The most distinctive residue of this site is an arginine, a long, positively charged side chain set among small and greasy neighbors. It belongs to a GntR family transcriptional regulator, one of a large group of bacterial proteins that typically bind DNA through a winged helix-turn-helix domain. The sequence used may be one domain of the full protein. The binder was a minibinder of 88 residues. Structures and binding outcomes alike were generated by a structure prediction model; none was measured.

Target sequence: MIKFVLDPKAGIPYYRQIIDQIKFGIASGNLKAGEQLPTVRALAVELAVNLNTVTKAYNELEIQKILETQQGTGTFIGKTTISITAREKEKKLKSICNEFLTIAFSYGFSTEEIINEIQKHAKK

Starting binder sequence: MSRYERLARELEREARETGNEDAANGAAMAKQLAKDARLGLLSNYTEKELRHYLKQALQYARSEDPVVREAGRELVEIARELLRRKAQ

The arginine is target Arg41. Around it lay target Val40, Ala42, Ala44, Val45, Leu51 and Asn52 in helices, and Thr39, Ala48, Val49, Asn50, Gln71 and Gly72 in loops. The starting binder met this surface with helix 2, helix 3 and the loop between them. Asp36 (helix 2) and Glu49 (helix 3) formed salt bridges with Arg41, and Tyr45 (loop) lay against it. Glu49 and Lys48 contacted Val45. His52 covered Ala44, Val45 and Ala48 and hydrogen-bonded to the backbone of Val49. On helix 2, Gln32 met Leu51, Ala28 met Asn52, and Asn25 contacted Asn50 while hydrogen-bonding to Asn52. This design was the first reference; each round edited the reference of the moment.

In round 1, the edit was Tyr45Trp, in the binder's loop. In the Tyr45Trp variant, the binder's predicted hold on the target was essentially unchanged, and the reference stayed as it was. Tyrosine had rested on target Arg41, and tryptophan did the same. Both are large aromatic side chains, which probably explains why one could stand in for the other.

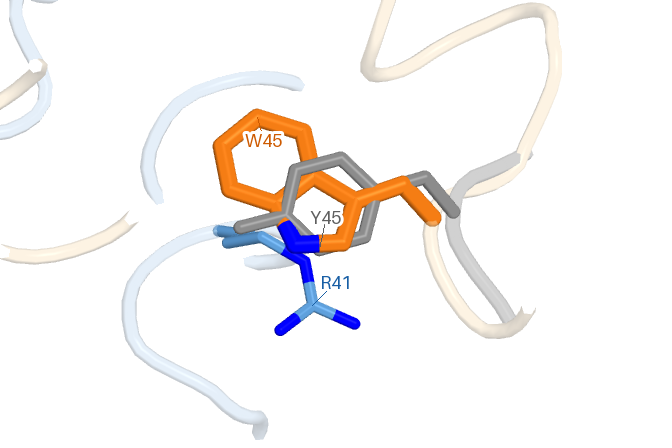
Close-up of Tyr45Trp beside target Arg41, with the old side chain in gray, the new one in orange and the target's residues in blue. These views use one predicted model apiece and draw its polar contacts as dashes; only those that persist from model to model count as bonds in the text.

Round 2 combined Tyr45Phe in the loop with Lys48Tyr on helix 3. Tyr45Phe/Lys48Tyr was likely a severe setback, and the reference was kept. Tyr45 had contacted target Arg41, and Lys48 had contacted target Val45; the variant yielded no pose reliable enough to show what replaced them. Phenylalanine lacks tyrosine's hydroxyl and the second edit removed a positive charge, but the pair cannot be separated.

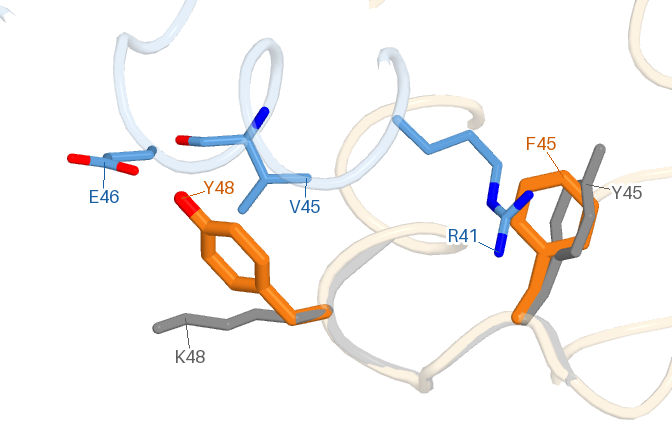
Tyr45Phe/Lys48Tyr laid onto the earlier design's pose, near target Arg41, Val45 and Glu46.

Round 3 joined Asn25Phe on helix 2 to Glu49Leu on helix 3. Following Asn25Phe/Glu49Leu, the complex with the target was predicted to be far less stable, so neither edit was carried forward. Asn25 had hydrogen-bonded to target Asn52, and Glu49 had paired its charge with target Arg41. Neither new side chain can do the same, a plausible reason for the loss, though the model offered no dependable new contacts.

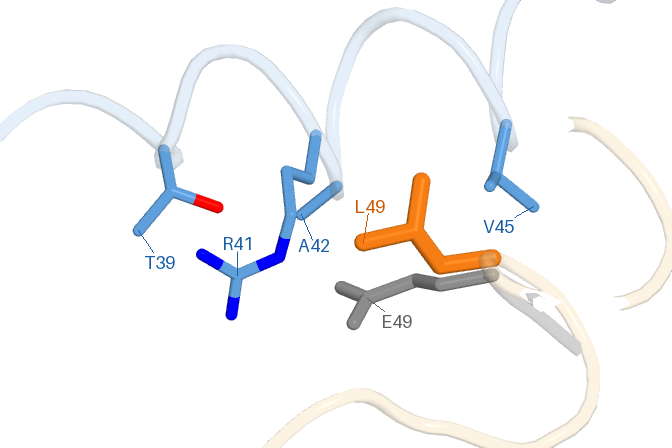
Glu49Leu laid onto the earlier design's pose, near target Thr39, Arg41, Ala42 and Val45.

Round 4 placed Glu49Asp and Tyr53Gln together on helix 3. For the Glu49Asp/Tyr53Gln variant, binding to the target probably deteriorated sharply, and the reference stood. Glu49 had bridged to target Arg41 and contacted Val45, while Tyr53 had only grazed Arg41 and Leu51. Aspartate keeps the negative charge but is shorter, so lost reach may have contributed. With no trustworthy pose and two edits, that remains a guess.

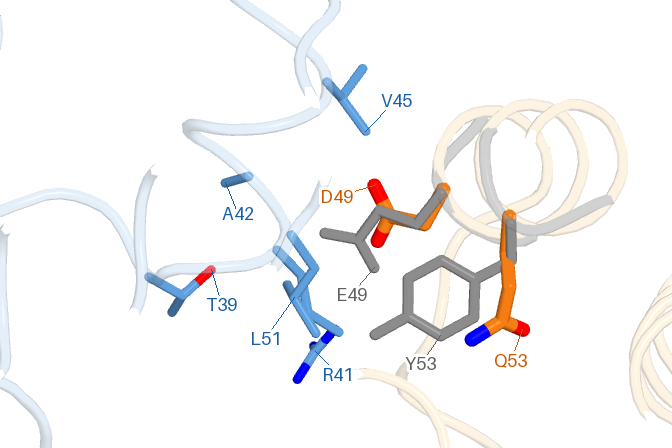
Glu49Asp/Tyr53Gln laid onto the earlier design's pose, near target Thr39, Arg41, Ala42, Val45 and Leu51.

Round 5 changed one residue farther along helix 3. Mutant: Gln56Phe; classification: predicted affinity-enhancing. The edit was carried forward into a new reference. Glutamine had made only slight contact with target Asn50, whereas phenylalanine lay against both Val49 and Asn50. The gain probably came from a larger, nonpolar side chain meeting the greasy valine.

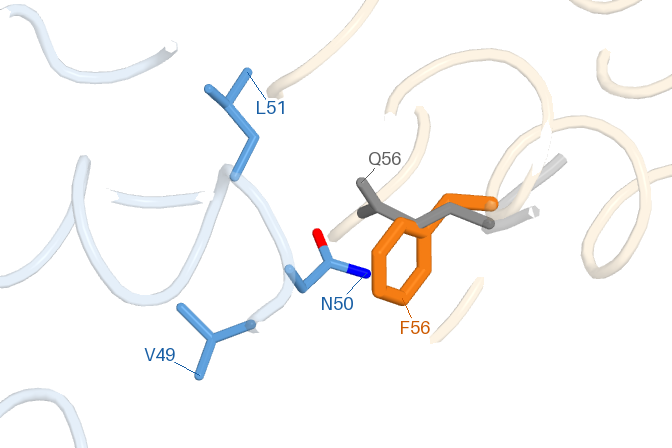
Close-up of Gln56Phe near target Val49, Asn50 and Leu51.

Round 6 paired Lys35Glu on helix 2 with Glu49Arg on helix 3. In the Lys35Glu/Glu49Arg variant, the binder's predicted hold on the target was far weaker, and the reference with Phe56 was retained. Lys35 had touched target Thr69 and Gln71 only lightly, but Glu49 had bridged to Arg41. An arginine at 49 would set like charges near each other, a likely penalty, although no usable pose showed it and the other edit may have added to the loss.

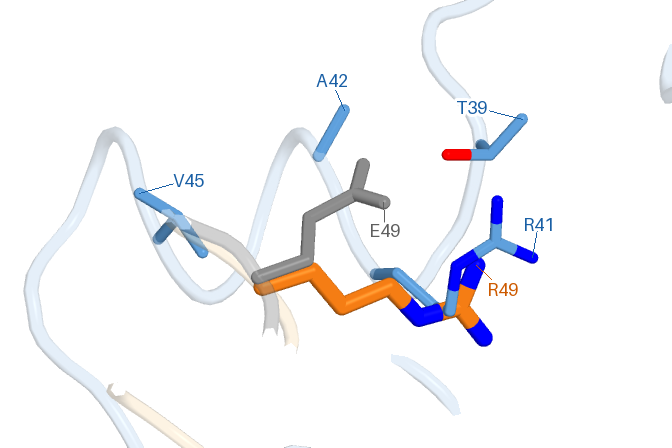
Glu49Arg laid onto the earlier design's pose, near target Thr39, Arg41, Ala42 and Val45.

Round 7 brought together Met29Glu on helix 2 and Asn44Thr in the loop. Met29Glu/Asn44Thr was likely an improvement, and both edits entered the reference. Glu29 contacted target Leu51 more fully than Met29 had, while residue 44 made the same faint contact with Arg41 before and after. Tyr53 drew back from Arg41. A charged side chain against leucine is not an obvious gain, so the contacts leave the result largely unexplained, and the credit cannot be divided.

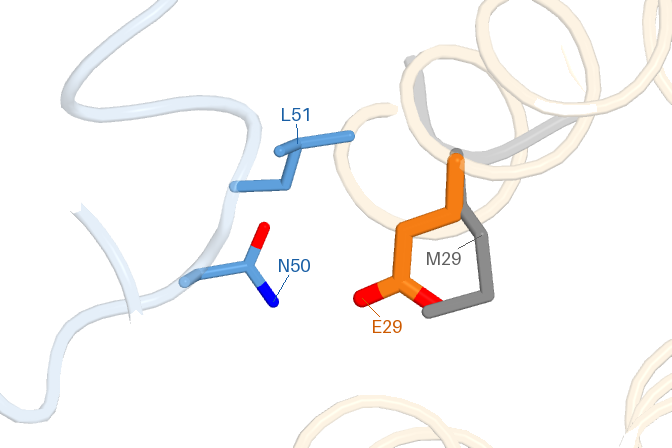
Close-up of Met29Glu near target Asn50 and Leu51.

Round 8 coupled Asn25Gln on helix 2 with Lys48Met on helix 3. Following Asn25Gln/Lys48Met, the complex with the target was predicted to be much less stable, and the reference did not change. Asn25 had contacted target Asn50 and Asn52, with a hydrogen bond to the latter; Lys48 had contacted Val45. Glutamine keeps the amide on a longer side chain, and methionine gives up the lysine's charge. Either could have hurt, but the new arrangement was too uncertain to read.

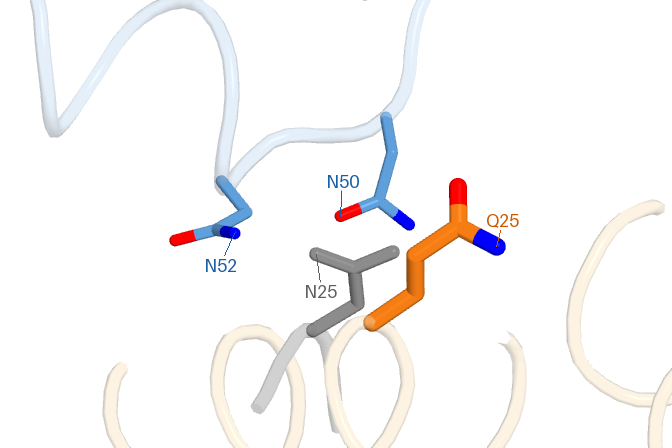
Close-up of Asn25Gln near target Asn50 and Asn52.

Round 9 set Thr44Ser in the loop alongside Phe56Gln on helix 3. For the Thr44Ser/Phe56Gln variant, binding to the target probably deteriorated, and the reference kept Thr44 and Phe56. Residue 44 still only brushed target Arg41. At position 56, contact with Val49 disappeared and that with Asn50 thinned. Asn25, Lys48 and His52 also lost some of their contacts, with Asn52, Val45 and Ala44 respectively. Less nonpolar cover at 56 is a reasonable explanation, but this round did not isolate it.

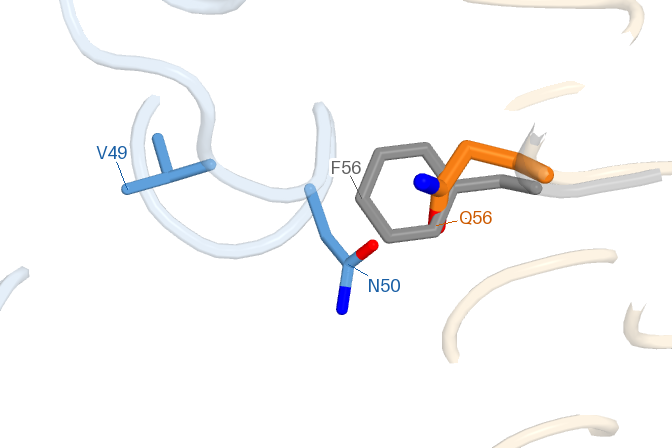
Close-up of Phe56Gln near target Val49 and Asn50.

Round 10 altered the end of helix 2 and the loop. Mutant: Leu39Val/Tyr45Val; classification: predicted strongly affinity-reducing. The reference was retained. Tyr45 had lain against target Arg41, which Val45 barely reached; residue 39 shifted its light touch from Gly72 to Gln71. Gln32 and Tyr53 gained contact with Arg41, while His52 lost Ala44. Valine is smaller and not aromatic, so it probably made a poorer partner for the arginine, though the edit at 39 may share the blame.

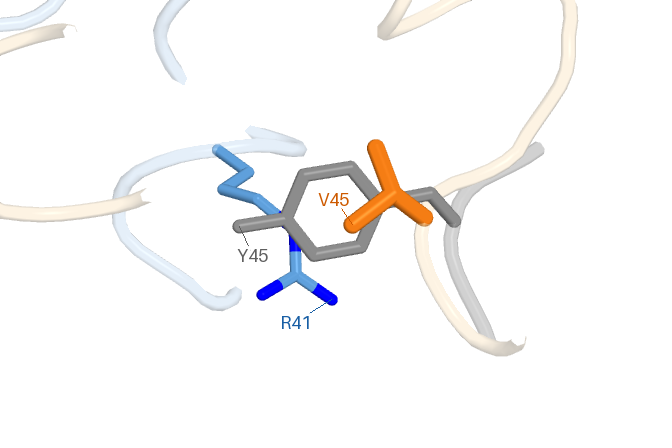
Close-up of Tyr45Val beside target Arg41.

Round 11 made Phe56Gln alone. In the Phe56Gln variant, the binder's predicted hold on the target was weaker, and Phe56 stayed in the reference. Contact with target Val49 vanished, only a faint touch on Asn50 remained, and Tyr60 lost its hydrogen bond to Asn50. As a single edit, this tied the loss to position 56, consistent with a need for a large nonpolar side chain there.

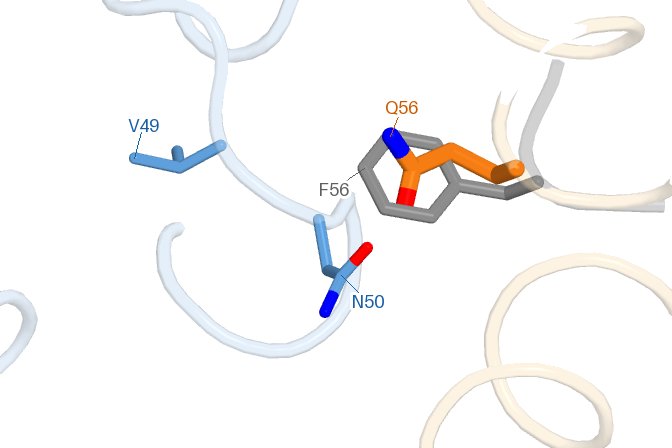
Close-up of Phe56Gln, made alone, near target Val49 and Asn50.

Round 12 changed two neighbors on helix 3, Lys48Val and Glu49Gly. Lys48Val/Glu49Gly was likely a major setback, and neither edit was kept. Lys48 had contacted target Val45; Glu49 had touched the same valine and bridged to Arg41. Glycine has no side chain with which to form that bridge, probably part of the cost. No credible pose was available, and the share due to Lys48Val is unknown.

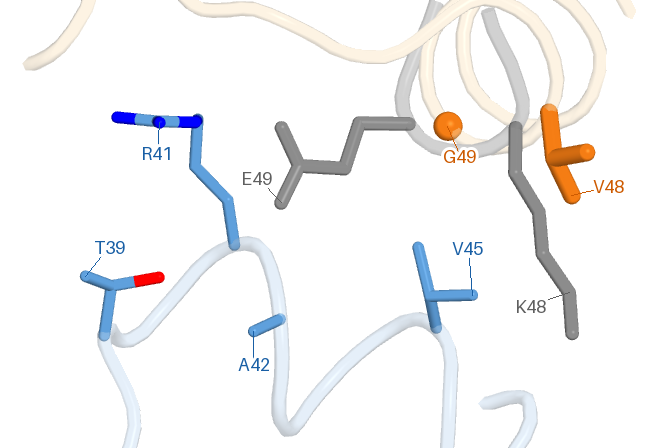
Lys48Val/Glu49Gly laid onto the earlier design's pose, near target Thr39, Arg41, Ala42 and Val45.

Round 13 made His52Phe on helix 3. Following His52Phe, the complex with the target was predicted to be less stable, and the reference kept its histidine. Phenylalanine still covered target Ala44, Val45 and Ala48, and added contact with Val49. It could not, however, replace histidine's hydrogen bond to the Val49 backbone, the likeliest reason for the loss. Asn25 and Phe56 also lost contact with Asn52 and Val49, respectively.

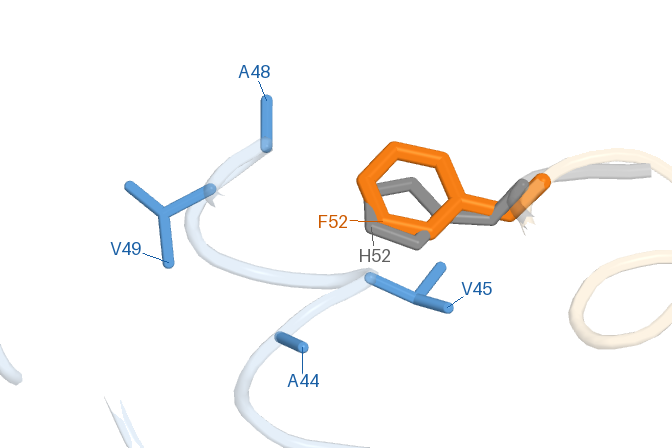
Close-up of His52Phe near target Ala44, Val45, Ala48 and Val49.

Round 14 made Ala24Asn on helix 2. For the Ala24Asn variant, binding to the target probably deteriorated, and Ala24 was retained. Both side chains made only slight contact with target Asn52, and no other contact changed, so the interface does not explain the result.

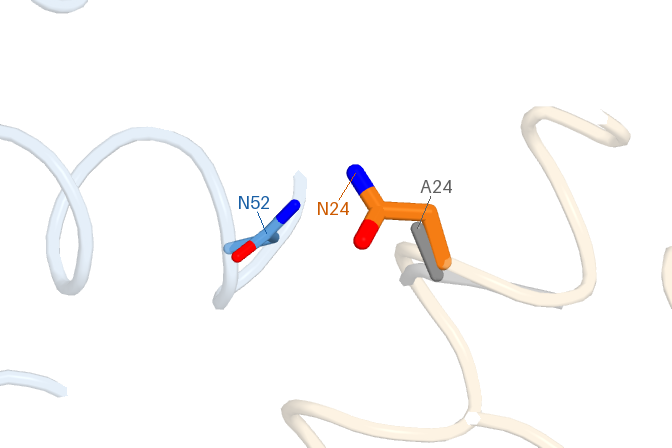
Close-up of Ala24Asn near target Asn52.

Round 15 joined a loop edit to one on helix 3. Mutant: Thr44Trp/Glu49Tyr; classification: predicted strongly affinity-reducing. The reference was unchanged. Thr44 had barely met target Arg41, while Glu49 had bridged to it and contacted Val45. Tyrosine carries no negative charge to replace that bridge, which probably mattered, but the bulky tryptophan was a second possible cause and no pose was firm enough to decide.

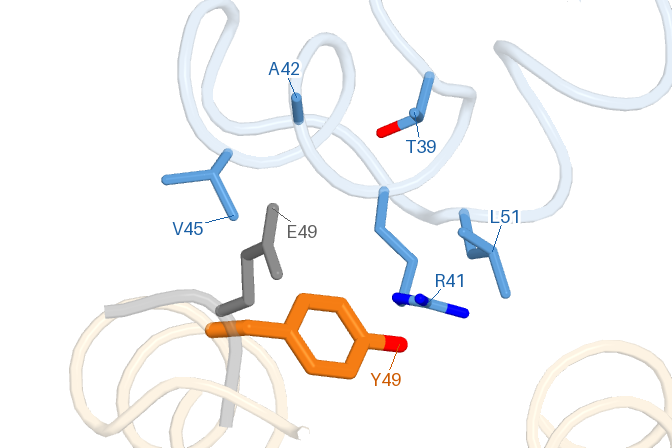
Close-up of Glu49Tyr near target Thr39, Arg41, Ala42, Val45 and Leu51.

Round 16 combined Asn25Asp and Asp36Tyr, both on helix 2. In the Asn25Asp/Asp36Tyr variant, the binder's predicted hold on the target was stronger, and both edits were carried forward. Asp25 kept the hydrogen bond to target Asn52 and the contact with Asn50, but not the packing against Asn52. Tyr36 exchanged a salt bridge with Arg41 for aromatic contact. Gln32 now reached Arg41 too, and Thr44 hydrogen-bonded to it through both backbone and side chain. With Glu49 still supplying a negative charge, these added contacts may outweigh the lost bridge, but the two edits were not tested apart.

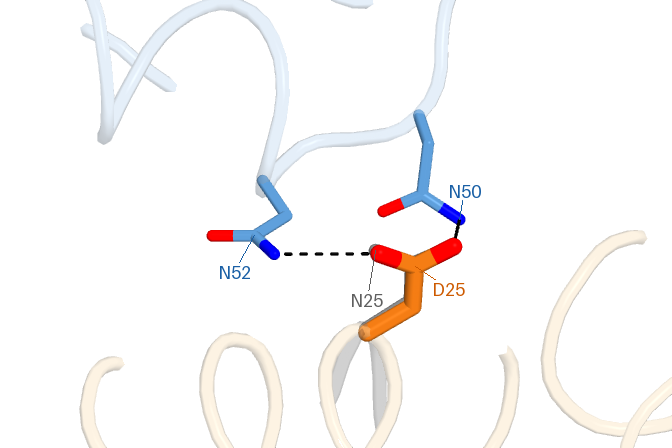
Close-up of Asn25Asp near target Asn50 and Asn52.

The round 16 variant was the best design overall, predicted to bind far better than the starting one. It carried Asn25Asp, Met29Glu, Asp36Tyr, Asn44Thr and Gln56Phe.

Best binder sequence: MSRYERLARELEREARETGNEDAADGAAEAKQLAKYARLGLLSTYTEKELRHYLKFALQYARSEDPVVREAGRELVEIARELLRRKAQ

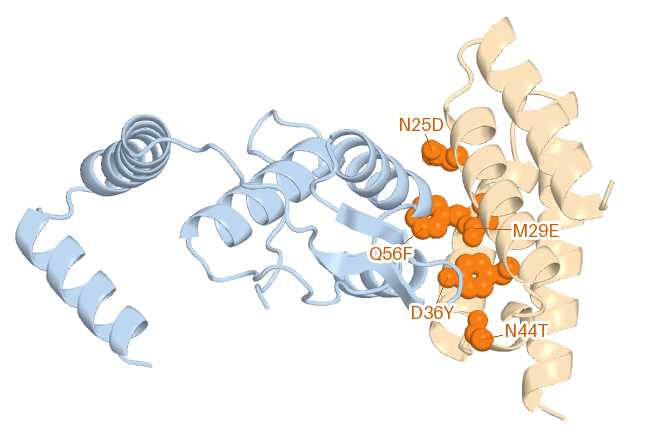
The whole final complex, with the target in pale blue, the binder in pale orange and the side chains that differ from the start as orange spheres.

Taken together, the predictions favored a binder that surrounds target Arg41 with one well-placed negative charge and aromatic or polar neighbors. Glu49 was the charge to keep: aspartate, leucine, arginine, glycine and tyrosine all coincided with large losses, though always beside a second edit. At 45, tyrosine and tryptophan served equally well, while phenylalanine and valine appeared only in poor pairs. Tyrosine at 36 and threonine at 44 were favored in combination with other edits.

Toward target Val49 and Asn50, the clearest lesson was a large nonpolar side chain at 56, since phenylalanine helped when added alone and its removal alone hurt. At 52, the predictions favored histidine, which both covers the small greasy residues and hydrogen-bonds to the backbone; phenylalanine supplied only the cover. Lysine at 48, against target Val45, was best left in place, although its replacements were never tested singly.

Near target Asn52, position 25 favored a short polar side chain, asparagine or aspartate, over phenylalanine or glutamine, again only from paired edits. Alanine was preferred at 24, and glutamate at 29 accompanied a gain, both for reasons the contacts do not reveal. The changes to avoid are those that strip the negative charge from 49, the hydrogen-bonding ability from 52 or the nonpolar bulk from 56.